Designing a minibinder against lumazine synthase

The site poses a problem of mixed chemistry: a phenylalanine and two isoleucines lie on helices that also carry several acidic side chains. A binder must cover nonpolar surface without stranding the neighbouring carboxylates, which need water or hydrogen-bond partners. The target is 6,7-dimethyl-8-ribityllumazine synthase from Actinomycetota, an enzyme of riboflavin biosynthesis.

Target sequence: MSSYSEAEAQAYSGSLKVAENDAYVLVASRYNDFITRELIDGVTNGLKFYGASEKNIELVRVPGAMEIPLAAKWLAATGRYCAIICLGSVIRGATTHYEVVVNACSEGVARVGLESGVPTIFGVLTTENIEQAIERSEMTLGNKGHEFAATAIEMVALKRSI

Starting binder, 66 residues: QYNFKEYKDKYFFQTPSGNQLYSFSDGDKEIYLYKSRDYYALIEGNDSYDLTEEEFEELVKQFEEQ

The predicted pose of the binder on its target:
């Protein structure tokens, strides 16, 4: 009777290893740039940590989170990138606009990934206040950018393994 | 060109990594001064404006005057 272990299970998973010429594009909103610039740095450093070359990491700036999905769609259509990483910060304010922006952005980004087949990462922070946004983007604690980079790399590798 | 003496509600927040946020509020509007390791900013709503170290320090003095 053969034994079964999880190390020997038939599984599909992505490795955290970047292929030599893998190209990434970051689509980053300009709103709350004091946060978004930290996310850009975190993603860039995360990608380089896993082996990406800086020359293969491109940056596109858009006015706000509402414009991220369309730019991501344009970039996915080029066929130049193995993954697209969408970055921004939407902080709940005094108006009801917050949910409209968050939902439009998140749903649009998800749609780009599904329609194009290009891993498209939703790296837009959606927080109740400015303090949460700072905590999730500061370089030493909780900078989500490294996690977004790792997610992109894993999804690219997973796609290739299937 | 901000006169922060009109903003009576103030607080200070610092992250474990040492990033600093100074808040000035008049009850309706909030303006923040932000310091990270790499830059200084003034934040108003969704907009951020880079500051020099000198500009930041000058504005922080207004926070400390009360």
């Amino acid at each position: 009777m053969s034994s079964y272990s999880e190390a020997e299970a038939q599984a599909y998973s992505g490795s955290l290893k970047v292929a030599e010429n893998d190209a990434y594009v970051l689509v980053a909103s300009r709103y709350n740039d004091f946060i978004t610039r930290e996310l850009i740095d975190g993603v860039t450093n995360g990608l380089k940590f896993y082996g990406a070359s800086e020359k293969n990491i491109e940056l596109v700036r858009v006015p706000g989170a509402m414009e991220i999905p369309l730019a991501a769609k344009w970039l996915a259509a080029t066929g130049r990138y193995c993954a697209i990483i969408c970055l921004g910060s939407v902080i709940r304010g005094a108006t009801t606009h917050y949910e409209v922006v968050v939902n439009a952005c998140s749903e649009g980004v998800a749609r780009v990934g599904l329609e194009s087949g290009v891993p498209t990462i939703f790296g837009v922070l959606t927080t109740e206040n400015i303090e949460q946004a700072i905590e999730r983007s500061e370089m030493t604690l909780g900078n989500k950018g490294h996690e977004f980079a790792a997610t992109a790399i894993e999804m690219v590798a997973l796609k290739r393994s299937i | 060109q901000y006169n922060f003496k009109e903003y009576k509600d103030k607080y200070f927040f610092q992250t474990p990594s040492g990033n600093q946020l100074y808040s000035f509020s008049d009850g309706d509007k909030e303006i923040y001064l932000y310091k990270s390791r790499d830059y200084y900013a003034l934040i108003e709503g969704n907009d951020s404006y880079d500051l020099t170290e000198e500009e930041f320090e000058e504005l922080v003095k207004q926070f400390e005057e009360q």

All structures and outcomes here are computed, and none has been confirmed by experiment. The starting binder contacts the site through five strands and their loops. Each round modifies the current lead, initially this design, and is compared with it.

The first round evaluates Y34R/N46G/D50E, which is predicted to bind more weakly. In the lead, binder Tyr34 rests on target Phe34 and Ile134, binder Asn46 meets target Tyr31 and Asn32, and binder Asp50 forms a salt bridge with target Arg37. The variant cannot be placed reliably, and the three substitutions cannot be judged separately.

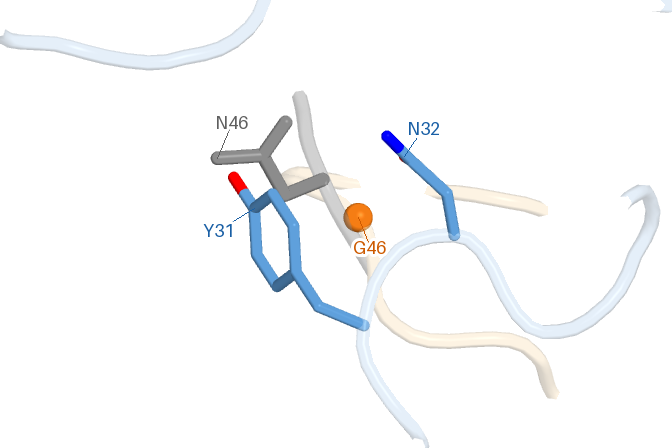
N46G beside target Tyr31 and Asn32, with the old side chain gray, the new one orange and target residues blue. Only one of the repeated predictions is pictured each time, with dashes for its possible hydrogen bonds; the description keeps to bonds found in a majority of the models.

S48T seems to help predicted binding. Binder Ser48 touches target Phe34 and hydrogen-bonds to its backbone; threonine extends both interactions to target Asp33, although binder Tyr39 loses its bond to the target Phe34 backbone. Keeping the hydroxyl while adding a methyl group probably gives a closer fit. This variant becomes the current lead.

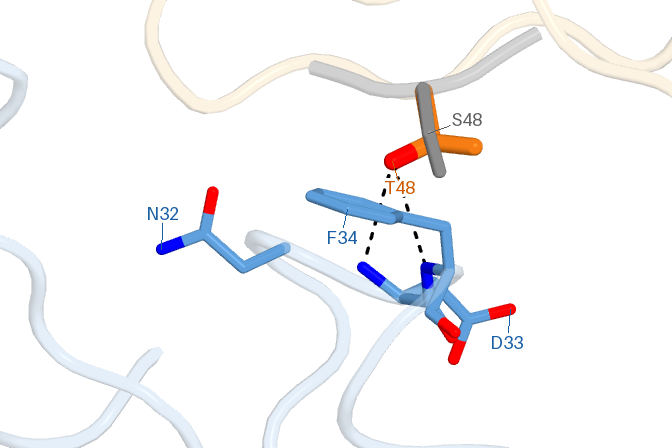
S48T with target Asn32, Asp33 and Phe34.

The computed effect of L21Y is strongly unfavorable. Binder Leu21, on the second strand, nestles against target Ile130 and Ile134, whereas tyrosine leaves no credible binding arrangement. A rigid ring is probably too bulky for this aliphatic contact.

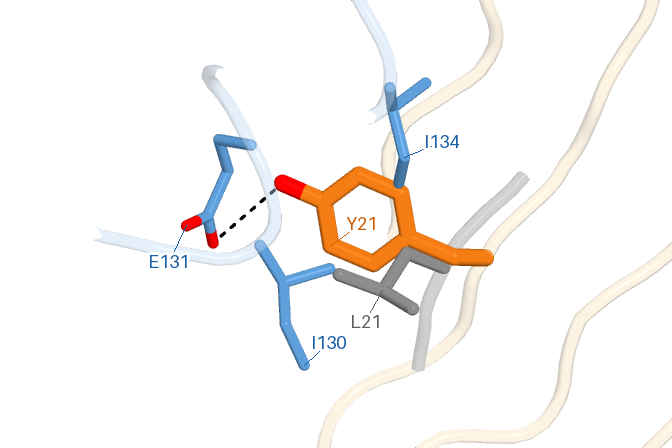
L21Y with target Ile130, Glu131 and Ile134.

Modelling suggests that L21I/R37D/T48W severely hinders recognition, and no dependable complex emerges. Isoleucine reshapes the contact with the two target isoleucines, aspartate replaces the binder arginine that pairs with target Glu38, and tryptophan removes the hydroxyl at binder position 48. Altered shape, charge repulsion and crowding could each contribute.

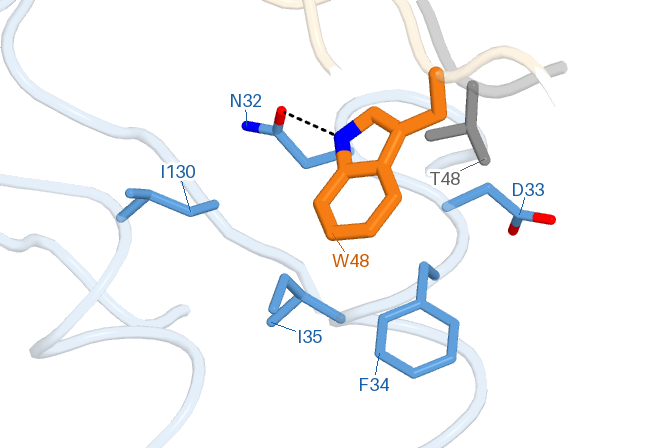
T48W with target Asn32, Asp33, Phe34, Ile35 and Ile130.

Against the current lead, S36R is predicted to be equivalent. Binder Ser36, on the third strand, hydrogen-bonds to target Glu38; arginine instead lies against it and forms a salt bridge. The cost of desolvating and ordering a long charged side chain may cancel the attraction. Serine stays.

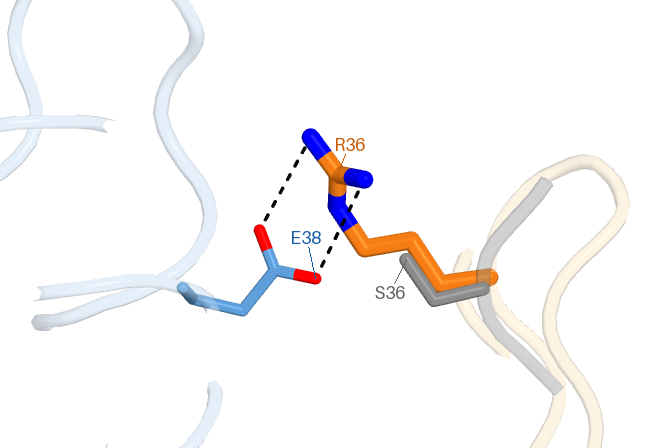
S36R with target Glu38.

L21T/S36T is expected to bind far more weakly, and its position on the target is unresolved. Threonine offers target Ile130 and Ile134 less nonpolar surface than leucine does, while at binder position 36 it retains a hydroxyl for target Glu38. The first substitution is the likelier cause, though it is not isolated.

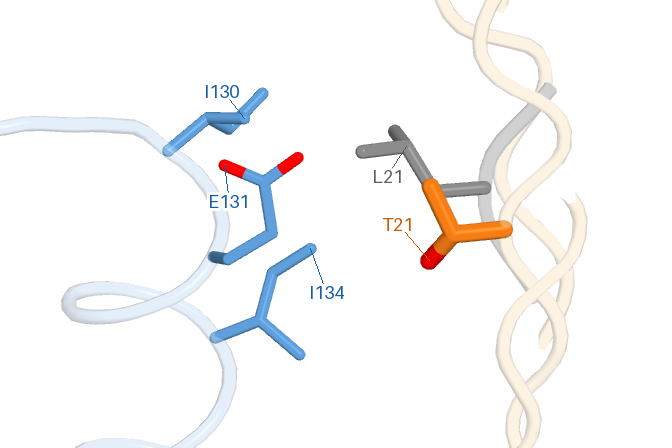
L21T with target Ile130, Glu131 and Ile134.

N19V/L21M appears to do nothing to predicted binding. Binder Asn19 only grazes target Ile134 and Glu138, whereas valine settles on Ile134. Methionine preserves leucine's contacts with both target isoleucines and also reaches target Glu131, perhaps because its flexible chain adapts to the surface. The lead is retained.

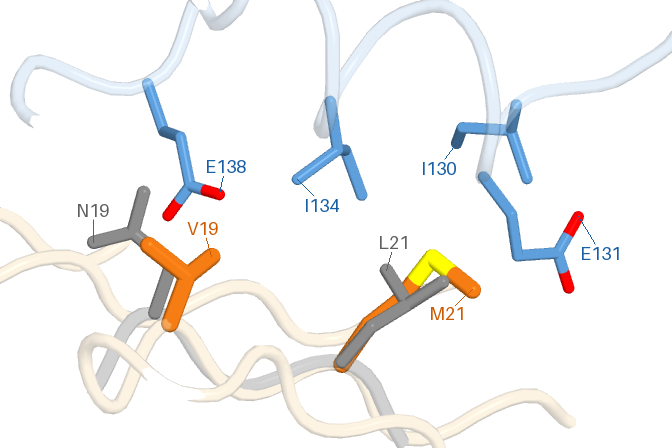
N19V/L21M with target Ile130, Glu131, Ile134 and Glu138.

For Y11K/S17G, the computed effect is null. Lysine gives up the hydrogen bond and packing between binder Tyr11 and target Glu131. Glycine loses binder Ser17's contact with target Thr140 but bonds to target Glu138 through its backbone, and binder Arg37 gains contact with target Met139. Losses and gains may balance, and neither substitution is kept.

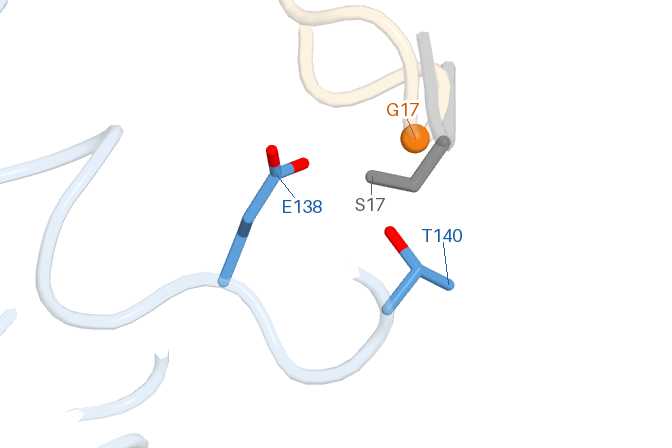
S17G with target Glu138 and Thr140.

The calculations indicate that Y11N/L21F greatly impairs recognition, leaving no trustworthy bound structure. Asparagine shortens the binder side chain that reaches target Glu131, and phenylalanine presents a ring to target Ile130 and Ile134. The resemblance to L21Y suggests that ring shape matters more than the tyrosine hydroxyl, although Y11N may contribute.

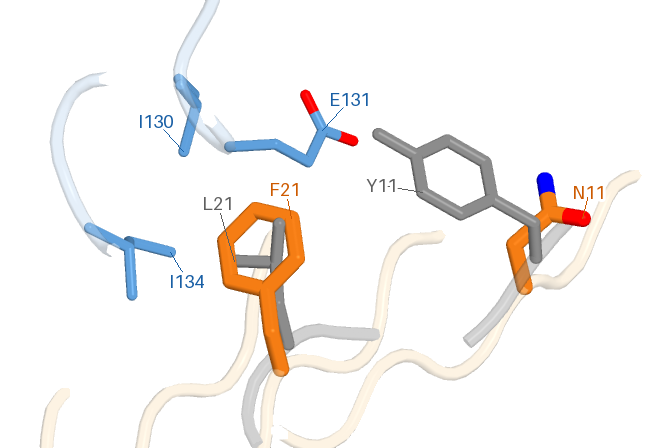
Y11N/L21F with target Ile130, Glu131 and Ile134.

S17L/N46Y is modelled as level with the current lead, which stands. Leucine trades the hydrogen bond to target Glu138 for packing on Glu138 and Met139. Tyrosine, like asparagine, touches target Tyr31 and bonds backbone to backbone with target Asn32, an interaction that needs no particular side chain. Elsewhere, binder Tyr39 gains hydrogen bonds, binder Ser36 loses one, and binder Asp38 nears the like-charged target Glu38.

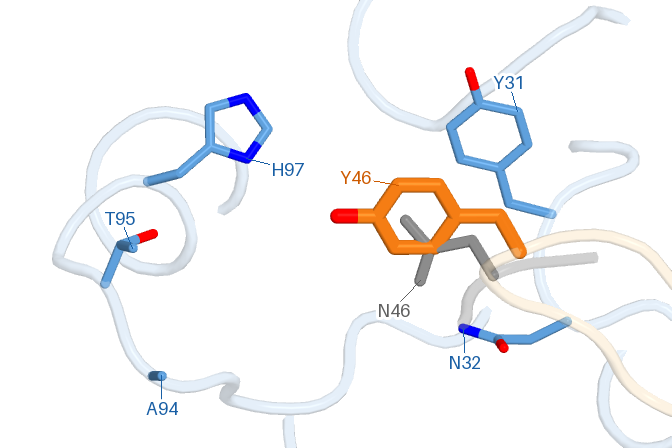
N46Y with target Tyr31, Asn32, Ala94, Thr95 and His97.

F13S/Y32E is predicted to bind much more weakly, with no convincing placement. In the lead, binder Phe13 spans target Glu131, Ile134 and Glu135, and binder Tyr32 covers target Ile130. Removing both rings probably exposes nonpolar surface, and the new carboxylate is a poor partner for isoleucine.

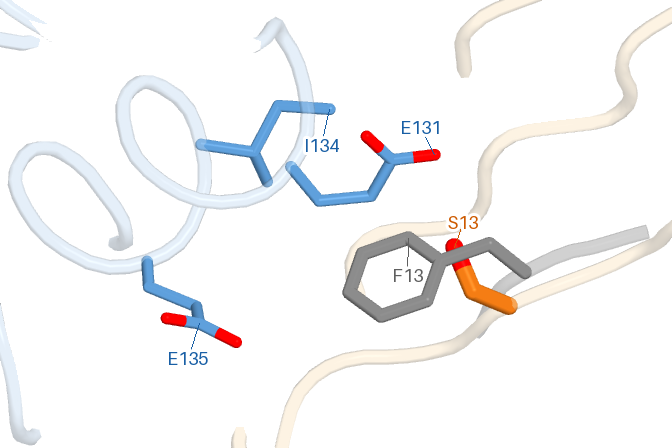
F13S with target Glu131, Ile134 and Glu135.

F13L/R37K seems to hurt predicted binding. Leucine keeps the contact with target Glu131 but misses Ile134 and Glu135, while lysine fails to sustain binder Arg37's salt bridge with target Glu38. Either loss could be responsible; preserving hydrophobicity and charge need not preserve reach.

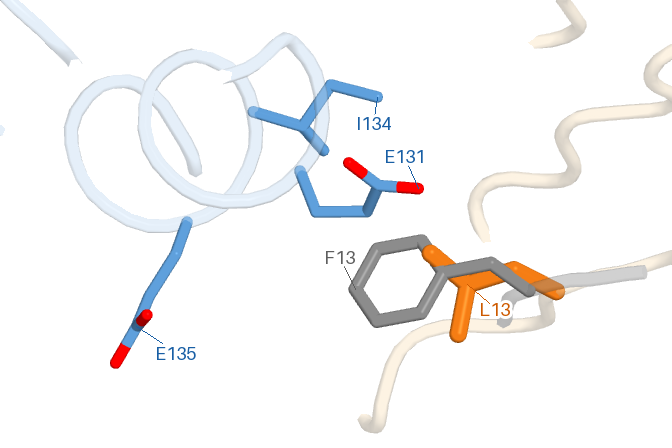
F13L with target Glu131, Ile134 and Glu135.

The computed effect of Y32H/I43V is favorable, and both substitutions enter the lead. Histidine still lies on target Ile130 and valine, on the fourth strand, still lies on target Phe34, while binder Pro16 loses contact with target Leu141. Smaller side chains may let the sheet sit more comfortably, but the contacts do not explain the gain.

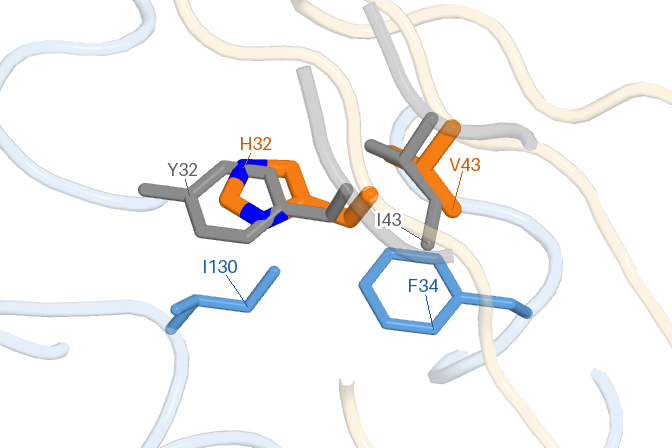
Y32H/I43V with target Phe34 and Ile130.

Modelling suggests that N19S/V43Y hinders recognition. Serine gains a hydrogen bond to target Glu138, and tyrosine reaches beyond target Phe34 to Ile130 and Asn32, bonding to the latter. However, binder His32 loses target Ile130, and binder Asn46 loses its backbone bond to target Asn32. The larger ring plausibly displaces its neighbours, though the serine's share is unknown.

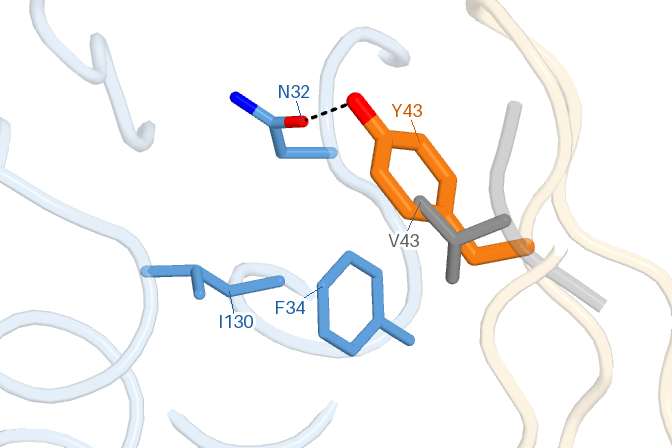
V43Y with target Asn32, Phe34 and Ile130.

Relative to the current lead, T15S/S17G is predicted to be stronger and is carried forward. At the end of the first strand, serine keeps threonine's hydrogen bond to target Glu138 without the packing, and glycine bonds to the same residue through its backbone. Less bulk may ease the loop around this carboxylate. Since S17G earlier belonged to a neutral pair, context may matter.

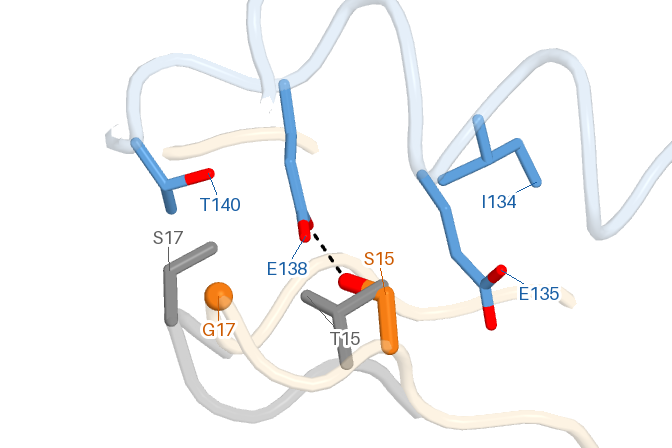
T15S/S17G with target Ile134, Glu135, Glu138 and Thr140.

Y11R is expected to bind as strongly as the current lead. Binder Tyr11 lies against target Glu131 and hydrogen-bonds to it, whereas arginine scarcely reaches it. This contact apparently contributes little, and tyrosine stays.

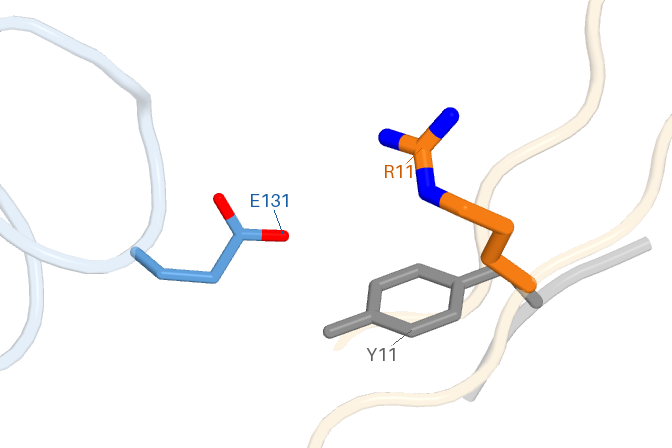
Y11R with target Glu131.

Y34E seems to hurt predicted binding severely, and no reliable complex is obtained. Binder Tyr34 covers target Phe34 and Ile134 and hydrogen-bonds to target Glu38. Glutamate probably fails twice, placing charge against nonpolar surface and setting one carboxylate near another.

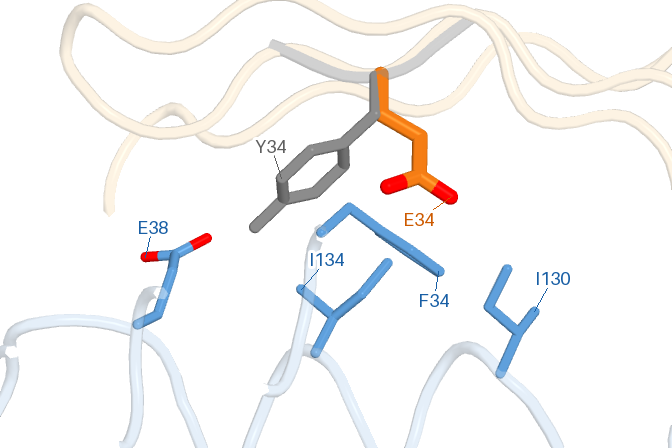
Y34E, laid onto the earlier design's pose, with target Phe34, Glu38, Ile130 and Ile134.

For E6D/P16K/N19A, the computed effect is favorable, making this the current lead. Binder position 6 has no stable target contact before or after. Lysine replaces proline's packing on target Glu135 with a backbone hydrogen bond, plausibly because proline has no amide hydrogen to donate. Alanine settles against target Glu138, which asparagine only brushed, and binder Arg37 gains contact with target Met139. No single substitution can be credited.

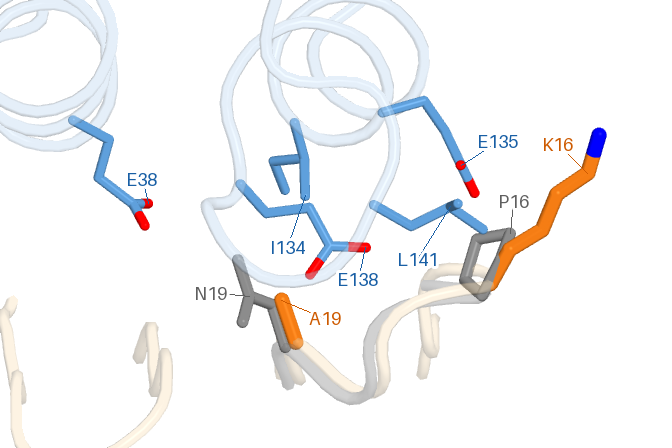
P16K/N19A with target Glu38, Ile134, Glu135, Glu138 and Leu141.

In this new background, modelling suggests that Y11R does not affect recognition. Arginine now replaces tyrosine's hydrogen bond and packing with a salt bridge to target Glu131, while binder Arg37 loses target Met139. As at binder position 36, a new ion pair brings no predicted advantage, and the lead is unchanged.

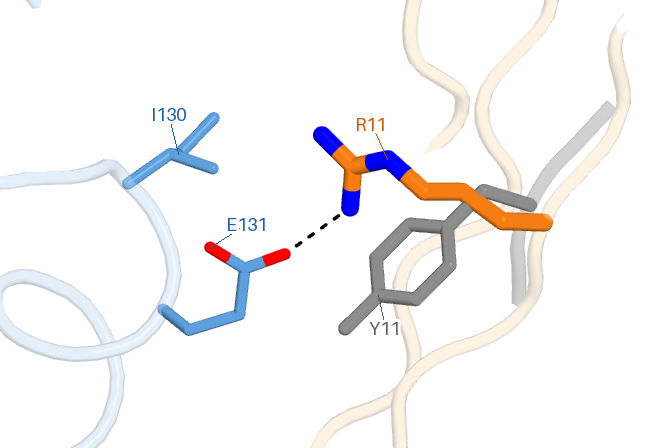
Y11R with target Ile130 and Glu131.

The best design overall carries E6D/T15S/P16K/S17G/N19A/Y32H/I43V/S48T. It is predicted to bind far better than the start, with a confidently modelled interface.

Final sequence: QYNFKDYKDKYFFQSKGGAQLYSFSDGDKEIHLYKSRDYYALVEGNDTYDLTEEEFEELVKQFEEQ

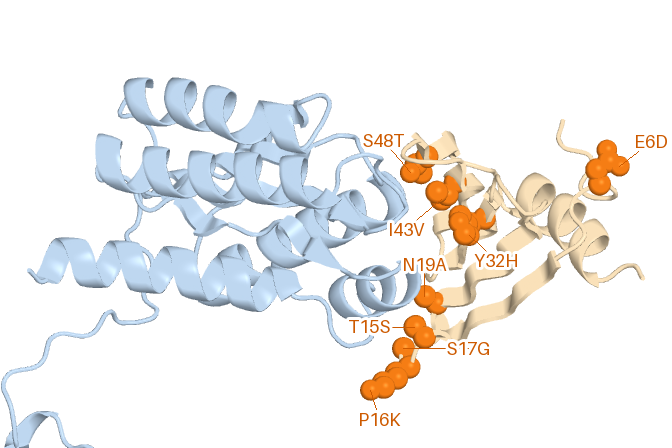
The final complex, with the target pale blue, the binder pale orange and side chains that differ from the start as orange spheres.

The predictions favor close, uncrowded coverage of target Phe34, Ile130 and Ile134. The clearest evidence, from single substitutions, supports leucine at binder position 21, tyrosine at 34 and threonine at 48, where a hydroxyl meets the target backbone. Methionine appears tolerable at 21. Combined substitutions further suggest phenylalanine at 13, a modest ring such as histidine at 32 and a compact aliphatic residue at 43.

Around target Glu135 and Glu138, the predictions favor small residues at binder positions 15, 17 and 19 and a backbone free to donate hydrogen bonds. Binder Asn46 and Asp50 persist as partners for target Asn32 and Arg37, though neither is tested alone. They disfavor aromatic and probably beta-branched side chains at binder position 21, an acid at 34, and possibly large rings at 43 or 48. Although the site is acidic, adding positive charge at binder position 11 or 36 brings no predicted gain.